The target was a LexA family protein.

Target sequence: MVHTTFPLDLIQAQRDWNRTYAALERRPLETAVLRRRLQQLSARLASHPFWETRAGRSPAAKVELRRRVRELEQAEGCLTERQERILECIRDWVAEHGEAPSMREIGDCVGLSSTASVGYQLDRMEELGVIVRGPSRGRGRGIALRW

Starting binder sequence: MSERRRRRREIARQFLEDNREAVLAIASGEGSTNPSGQSVLAAFLWEFGDDDERAEIFREELRRFLREAA

Folding the sequences together gives this model.
Amino acid sequence: MVHTTFPLDLIQAQRDWNRTYAALERRPLETAVLRRRLQQLSARLASHPFWETRAGRSPAAKVELRRRVRELEQAEGCLTERQERILECIRDWVAEHGEAPSMREIGDCVGLSSTASVGYQLDRMEELGVIVRGPSRGRGRGIALRW
Amino acid sequence: MSERRRRRREIARQFLEDNREAVLAIASGEGSTNPSGQSVLAAFLWEFGDDDERAEIFREELRRFLREAA
Repeated sequence: MVHTTFPLDLIQAQRDWNRTYAALERRPLETAVLRRRLQQLSARLASHPFWETRAGRSPAAKVELRRRVRELEQAEGCLTERQERILECIRDWVAEHGEAPSMREIGDCVGLSSTASVGYQLDRMEELGVIVRGPSRGRGRGIALRW
Repeated sequence: MSERRRRRREIARQFLEDNREAVLAIASGEGSTNPSGQSVLAAFLWEFGDDDERAEIFREELRRFLREAA
């Protein structure tokens, strides 16, 4: 299996697409807004510049993206509400700063005063496969999004 | 047929109706040169891949849609 590193915004767009479709499955009324959003997300996914890269031109790349996101969503379905907030914090922080937040920064974001409590939550999330901890830097910045 | 599959079929049908002109342009061969038709075509083909029940349902509904429009 070829391991492909997908851009985070591509992963997020596919996740948003999946969530929008799931909402359409559950709602019998007021679907026009969701249908428009689904179309907008589809166009954004299809036109993403990643598909013009060497990795993105692989015949299997789009299938692999969908598979990777399905696996992520399954793992995320096992997250507690607090862990969901932590994951969102990490994603937003990386999008804004280009690097992972420290455990203290995560704690400030989600209302945990103890870095031990943050560490416990991160350990549980790593066990579920939603984050990866790289080689330690000693500062808690070894956290990476699985994708 | 399950309620989930029926709901998925309705979603596909509504999507095709929302984009009726673009879908028909694609079917006639004009969509590949029309910017809005190309955007819709790329979205359909990319989003509804072969590995998903949603893709199967969409292809069935697209085929039915085109037959009824002919």

The structures and binding effects described here, however plausible, were all computed rather than measured.

## Variant 1

Asp18Gln + Trp46Glu + Phe48Ala was predicted to bind far worse than the starting design. The binder's Asp18 had formed a salt bridge with target Arg35, and its Trp46 had rested against target residues including Leu45, Ala46 and Trp51. Phe48 had no steady contact. The variant could not be placed confidently on the target. Losing a charge pair and two aromatic side chains could explain this, but no single mutation could be blamed.

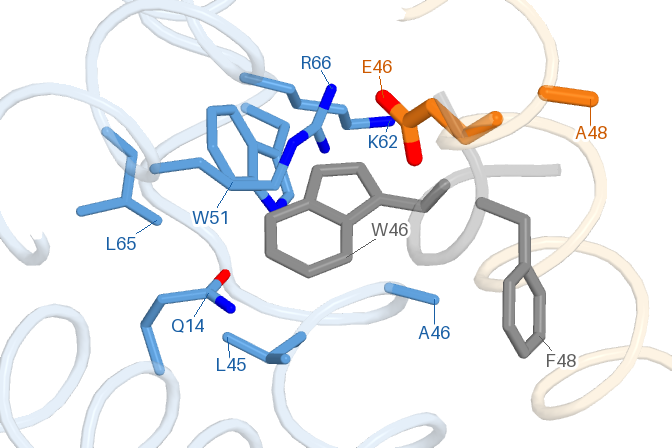
Trp46Glu and Phe48Ala near target Leu45, Ala46, Trp51 and Lys62, with old side chains gray, new ones orange and target residues blue. Only one of the repeated predictions is pictured each time, with dashes for its possible hydrogen bonds; the text counts only contacts that most of the models share.

## Variant 2

With Glu47Met, the modelled interface improved. In the binder's second helix, Glu47 had lain against target Trp17 and Ser42, whereas methionine touched Trp17 and Leu38. A flexible, nonpolar side chain probably suited these greasy neighbours better than a carboxylate, which is costly to shield from water. This became the best design so far.

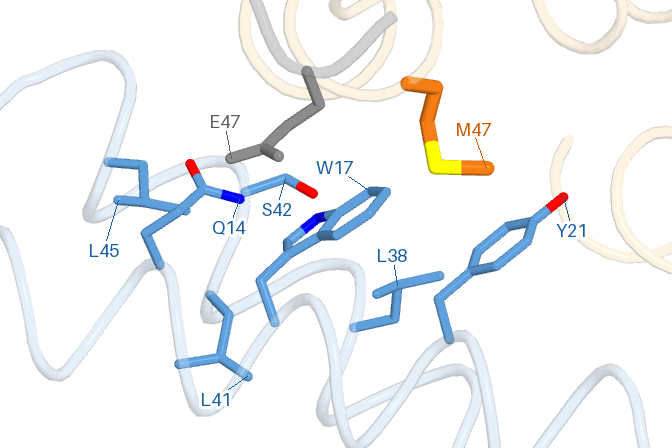
Glu47Met with target Trp17, Tyr21, Leu38 and Ser42.

## Variant 3

Gly49Ser left predicted affinity about the same. Neither residue made steady contact with the target from this binder loop, and the mutation was set aside.

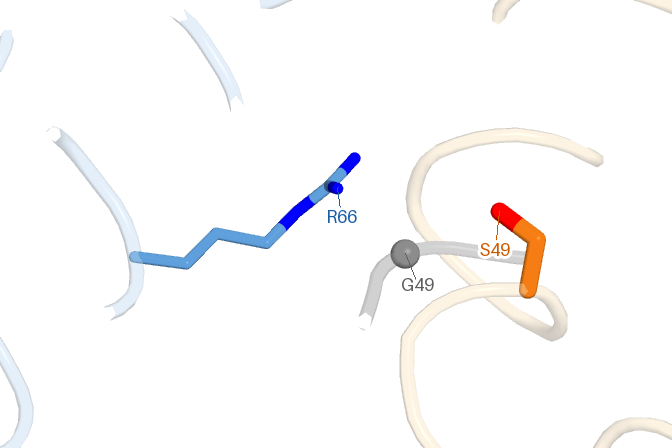
Gly49Ser with target Arg66.

## Variant 4

Ser39Glu made little difference to predicted binding. In the binder's second helix, serine had only grazed target Ala43, and the longer glutamate settled against it. A methyl group offers a charge no partner, which may explain the lack of benefit. Ser39 stayed.

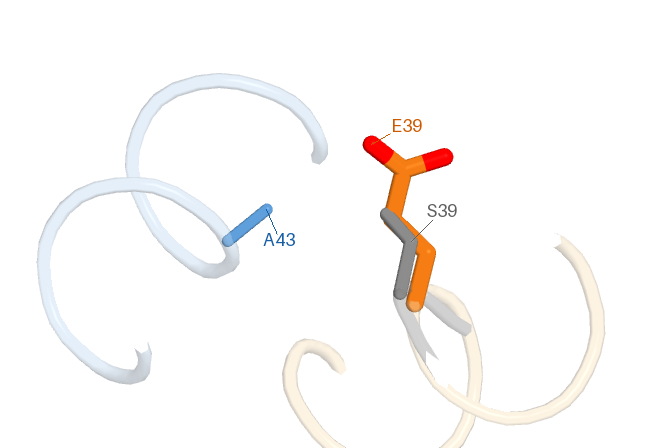
Ser39Glu with target Ala43.

## Variant 5

Arg54Asn was predicted to weaken binding. From the binder's third helix, arginine had lain against target Trp17 and Tyr21. Asparagine hydrogen-bonded to Tyr21 but no longer reached Trp17. Arginine's long chain and flat, positive tip suit aromatic rings, and new hydrogen bonds here and elsewhere apparently did not compensate. Arg54 was retained.

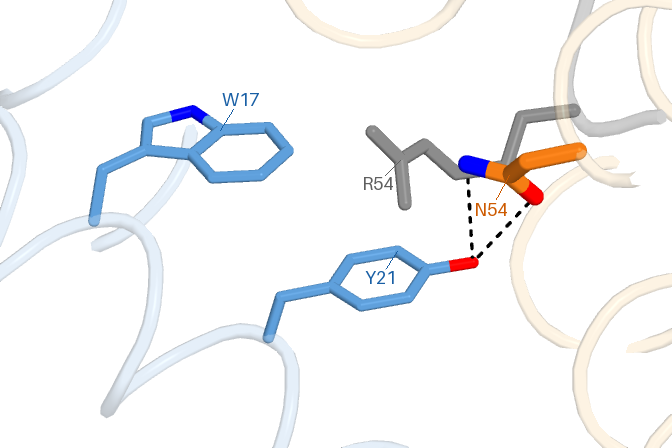
Arg54Asn with target Trp17 and Tyr21.

## Variant 6

Asp50Gly was roughly level with the best design so far by the score. The binder's loop lost its contact with target Arg66, and packing shifted elsewhere. That contact seemed dispensable at this stage, although the mutation was not adopted.

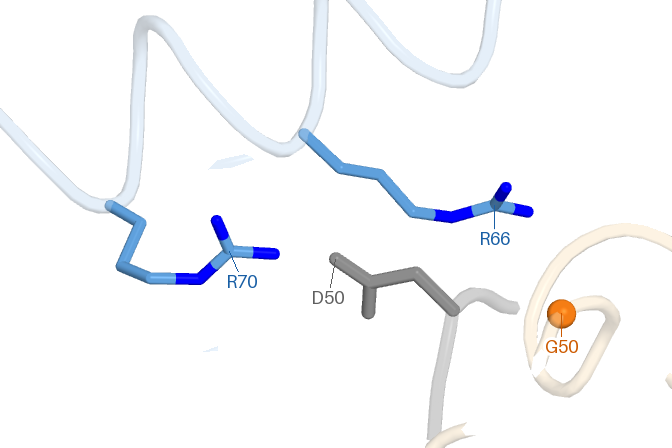
Asp50Gly with target Arg66 and Arg70.

## Variant 7

Predicted affinity was far lower with Ile11Tyr. In the binder's first helix, isoleucine had nestled against target Tyr21, Leu24 and Glu25. Tyrosine kept Tyr21 and Leu24 but left Glu25 and extended to Arg35 and Leu38. Despite this wider reach, the bulky ring probably fitted poorly where a compact, branched side chain had sat. Ile11 stayed.

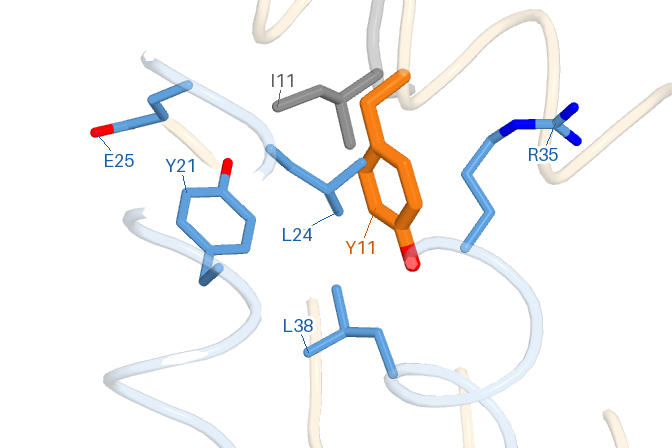
Ile11Tyr with target Tyr21, Leu24, Glu25, Arg35 and Leu38.

## Variant 8

Gln14Glu + Phe15Ile + Gly49Ser was predicted to strengthen binding. Binder residue 14 still lay against target Arg35 but now added a salt bridge. Phe15 had rested on target Gln39, whereas Ile15 only brushed Arg35 and Leu38, and Ser49 grazed target Arg66. The charge pair was a plausible contributor, and Gly49Ser alone had been neutral, but no variant isolated the source of the gain. All three mutations entered the best design so far.

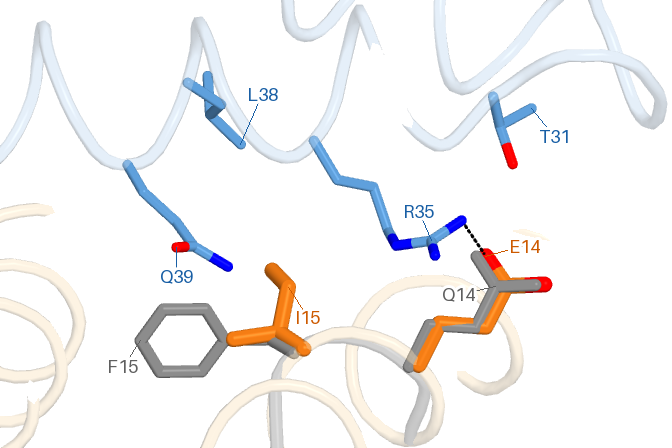
Gln14Glu and Phe15Ile with target Thr31, Arg35, Leu38 and Gln39.

## Variant 9

Glu14Asp + Trp46Arg + Phe48Ile was predicted to bind about as well as the best design so far. The binder's Asp14 preserved the salt bridge to target Arg35, and Ile48 touched target Trp17 and Tyr21, as Phe48 by then did. Arg46 kept target Lys62 but gave up Leu45, Ala46 and Trp51. Tryptophan was thus replaceable, at least in this combination, which was not carried forward.

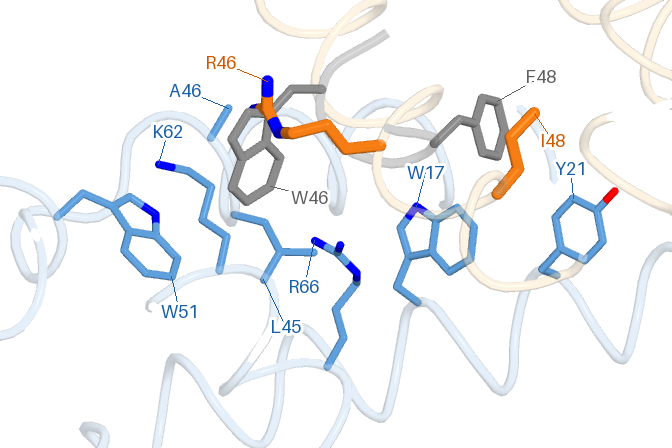
Trp46Arg and Phe48Ile with target Trp17, Tyr21, Leu45, Trp51 and Lys62.

## Variant 10

The modelled interface deteriorated with Arg54Tyr. Tyrosine touched target Tyr21 but, like asparagine, missed Trp17, and the binder's Met47 lost contact with target Ser42. A rigid, neutral ring seemed a poor substitute for arginine's reach and charge, so Arg54 remained.

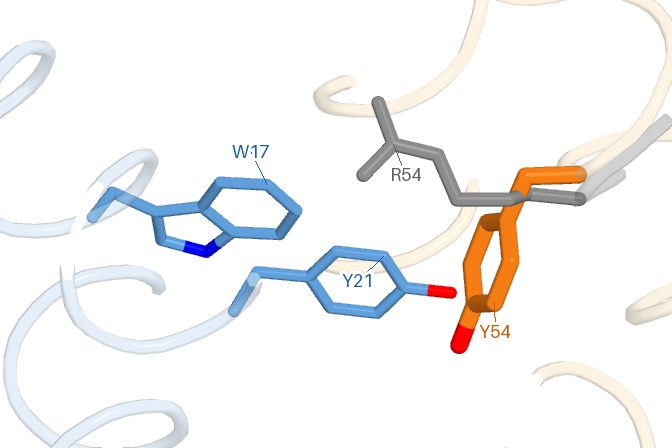
Arg54Tyr with target Trp17 and Tyr21.

## Variant 11

Ala43Met was predicted to bind better. In the binder's second helix, alanine had touched target Ser42, while methionine lay against target Gln39. The binder's Ser39 gained a hydrogen bond to that glutamine as Val40 and Phe44 lost contact with it. The longer side chain may have covered this patch more effectively, though the neighbouring shifts could also have mattered. This became the best design so far.

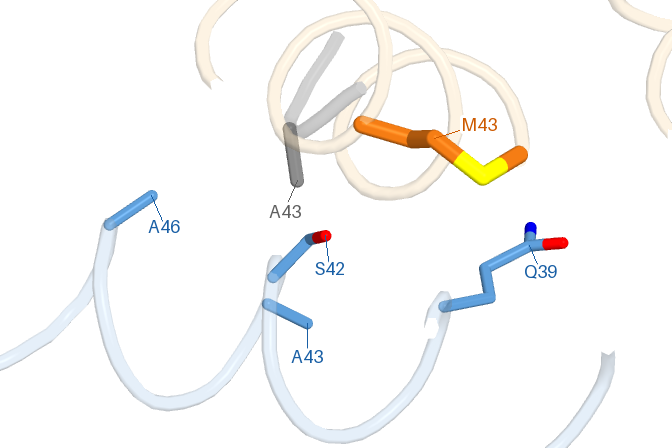
Ala43Met with target Gln39, Ser42, Ala43 and Ala46.

## Variant 12

Ser39Glu + Glu53Gln + Arg54Pro was inferior by the score and was dropped. Binder residue 39 traded its hydrogen bond to target Gln39 for packing there and a salt bridge with Arg36. Residue 53 made no steady contact in either form. Pro54 lost target Trp17 and scarcely reached Tyr21. Proline, which can also distort a helix, was the likeliest cause, although it was not tested alone.

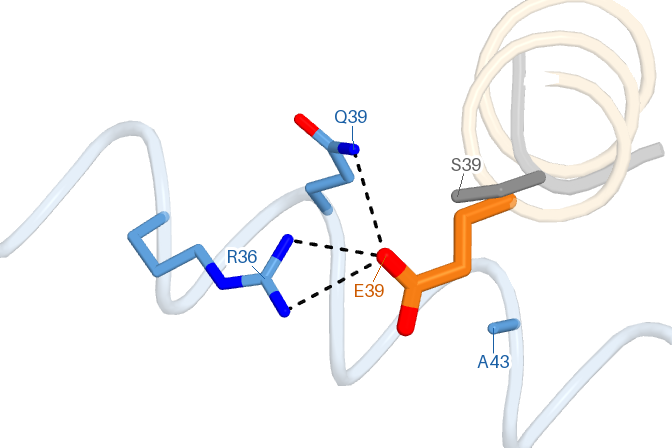
Ser39Glu with target Arg36, Gln39 and Ala43.

## Variant 13

Arg54Tyr, now in a binder carrying Met43, was predicted to bind far worse. Tyrosine again touched target Tyr21 without Trp17. The binder's Trp46 also lost its hydrogen bond to target Gln14, and Met47 lost target Tyr21. These wider changes might explain the steeper fall. Arg54 was kept.

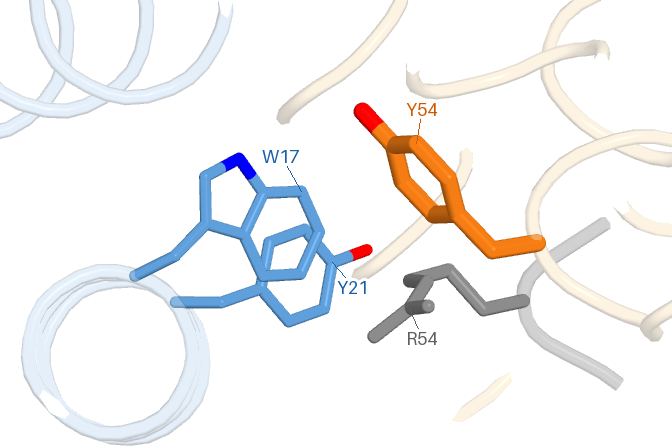
Arg54Tyr with target Trp17 and Tyr21.

## Variant 14

Ile15Asp was predicted to weaken binding greatly. The binder's isoleucine had packed against target Arg35, and aspartate formed a salt bridge instead. With binder Glu14 and Asp18 already paired to that arginine, another acid may have crowded negative charge while removing nonpolar cover. Contacts from the second helix to target Gln39, Ser42 and Lys62 also disappeared. Ile15 stayed.

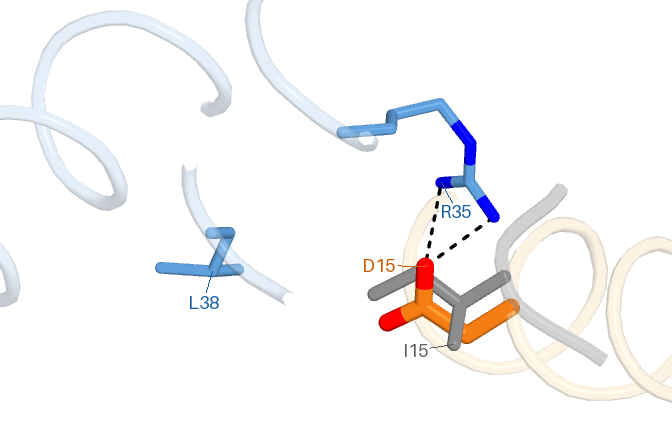
Ile15Asp with target Arg35 and Leu38.

## Variant 15

Ile15Met + Ser39Glu + Arg54Pro gave lower predicted affinity and was discarded. The binder's Met15 kept target Arg35 and added Leu38. Glu39 again exchanged the hydrogen bond to target Gln39 for a salt bridge with Arg36, while Pro54 touched only Tyr21. The result fitted the earlier losses at position 54 without singling out that mutation.

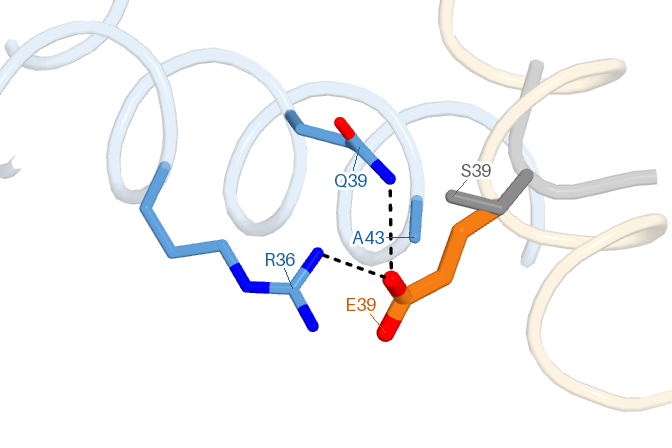
Ser39Glu with target Arg36, Gln39 and Ala43.

## Variant 16

Ile15Met alone left predicted binding essentially unchanged. Methionine touched target Leu38 as well as Arg35, while the binder's Met43 lost target Gln39. Position 15 therefore seemed to accept either nonpolar side chain, and isoleucine was retained.

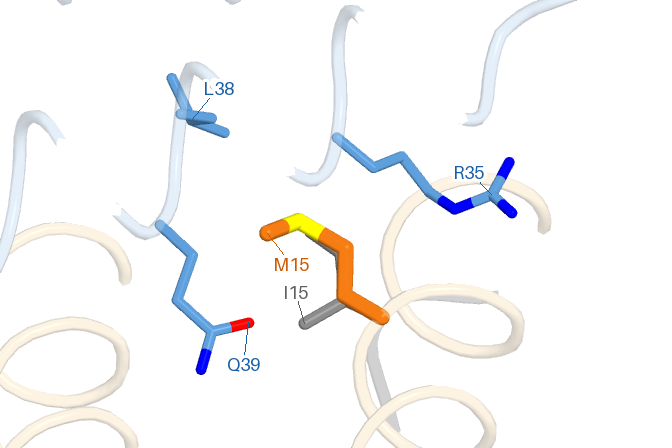
Ile15Met with target Arg35, Leu38 and Gln39.

## Variant 17

Ala27Met + Ser28Ala + Glu53Gln had no clear effect on predicted affinity. None of these binder positions steadily touched the target before or after, and the loss of contact between binder Arg8 and target Tyr21 carried no evident cost. The mutations were not kept.

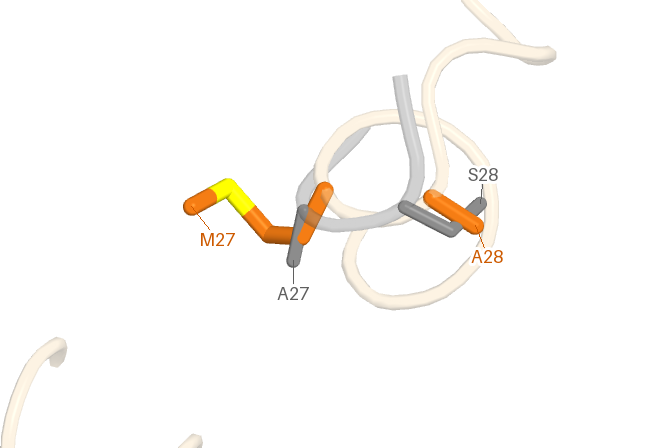
Ala27Met and Ser28Ala, with no target residue near enough to be drawn.

## The final design

Variant 11 was the best overall, carrying Gln14Glu + Phe15Ile + Ala43Met + Glu47Met + Gly49Ser. It was predicted to bind far better than the starting design, with a confidently modelled interface.

Final binder sequence: MSERRRRRREIAREILEDNREAVLAIASGEGSTNPSGQSVLAMFLWMFSDDDERAEIFREELRRFLREAA

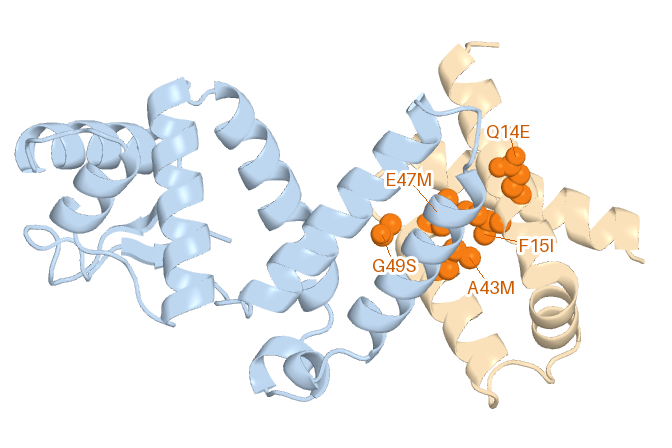
The final complex, with the target pale blue, the binder pale orange and side chains that differ from the start as orange spheres.

## What the predictions favored

Around target Trp17, Tyr21 and Leu24, the predictions favored compact isoleucine at binder position 11, flexible methionine at 47 and arginine at 54. At target Arg35, they favored acids at binder positions 14 and 18, though neither was tested alone, with nonpolar isoleucine or methionine at 15. Methionine at binder position 43 suited target Gln39.

The binder's Trp46 covered target Trp17, Leu45, Ala46 and Lys62, although arginine was tolerated there in one combination. Binder Asp50 paired with target Arg66 and Arg70, and Ser49 hydrogen-bonded to Arg66, but earlier single mutations at these loop positions had mattered little. Binder Arg7 bonded to the backbone of target Leu24 and Arg27, Arg8 to Glu25 and Asn19 to Gln39; these were never varied.

The changes to avoid were a bulky ring at binder position 11, an acid at 15 or 47, and replacement of Arg54. In these models, an added salt bridge or hydrogen bond did not reliably help when it came at the expense of well-fitted packing.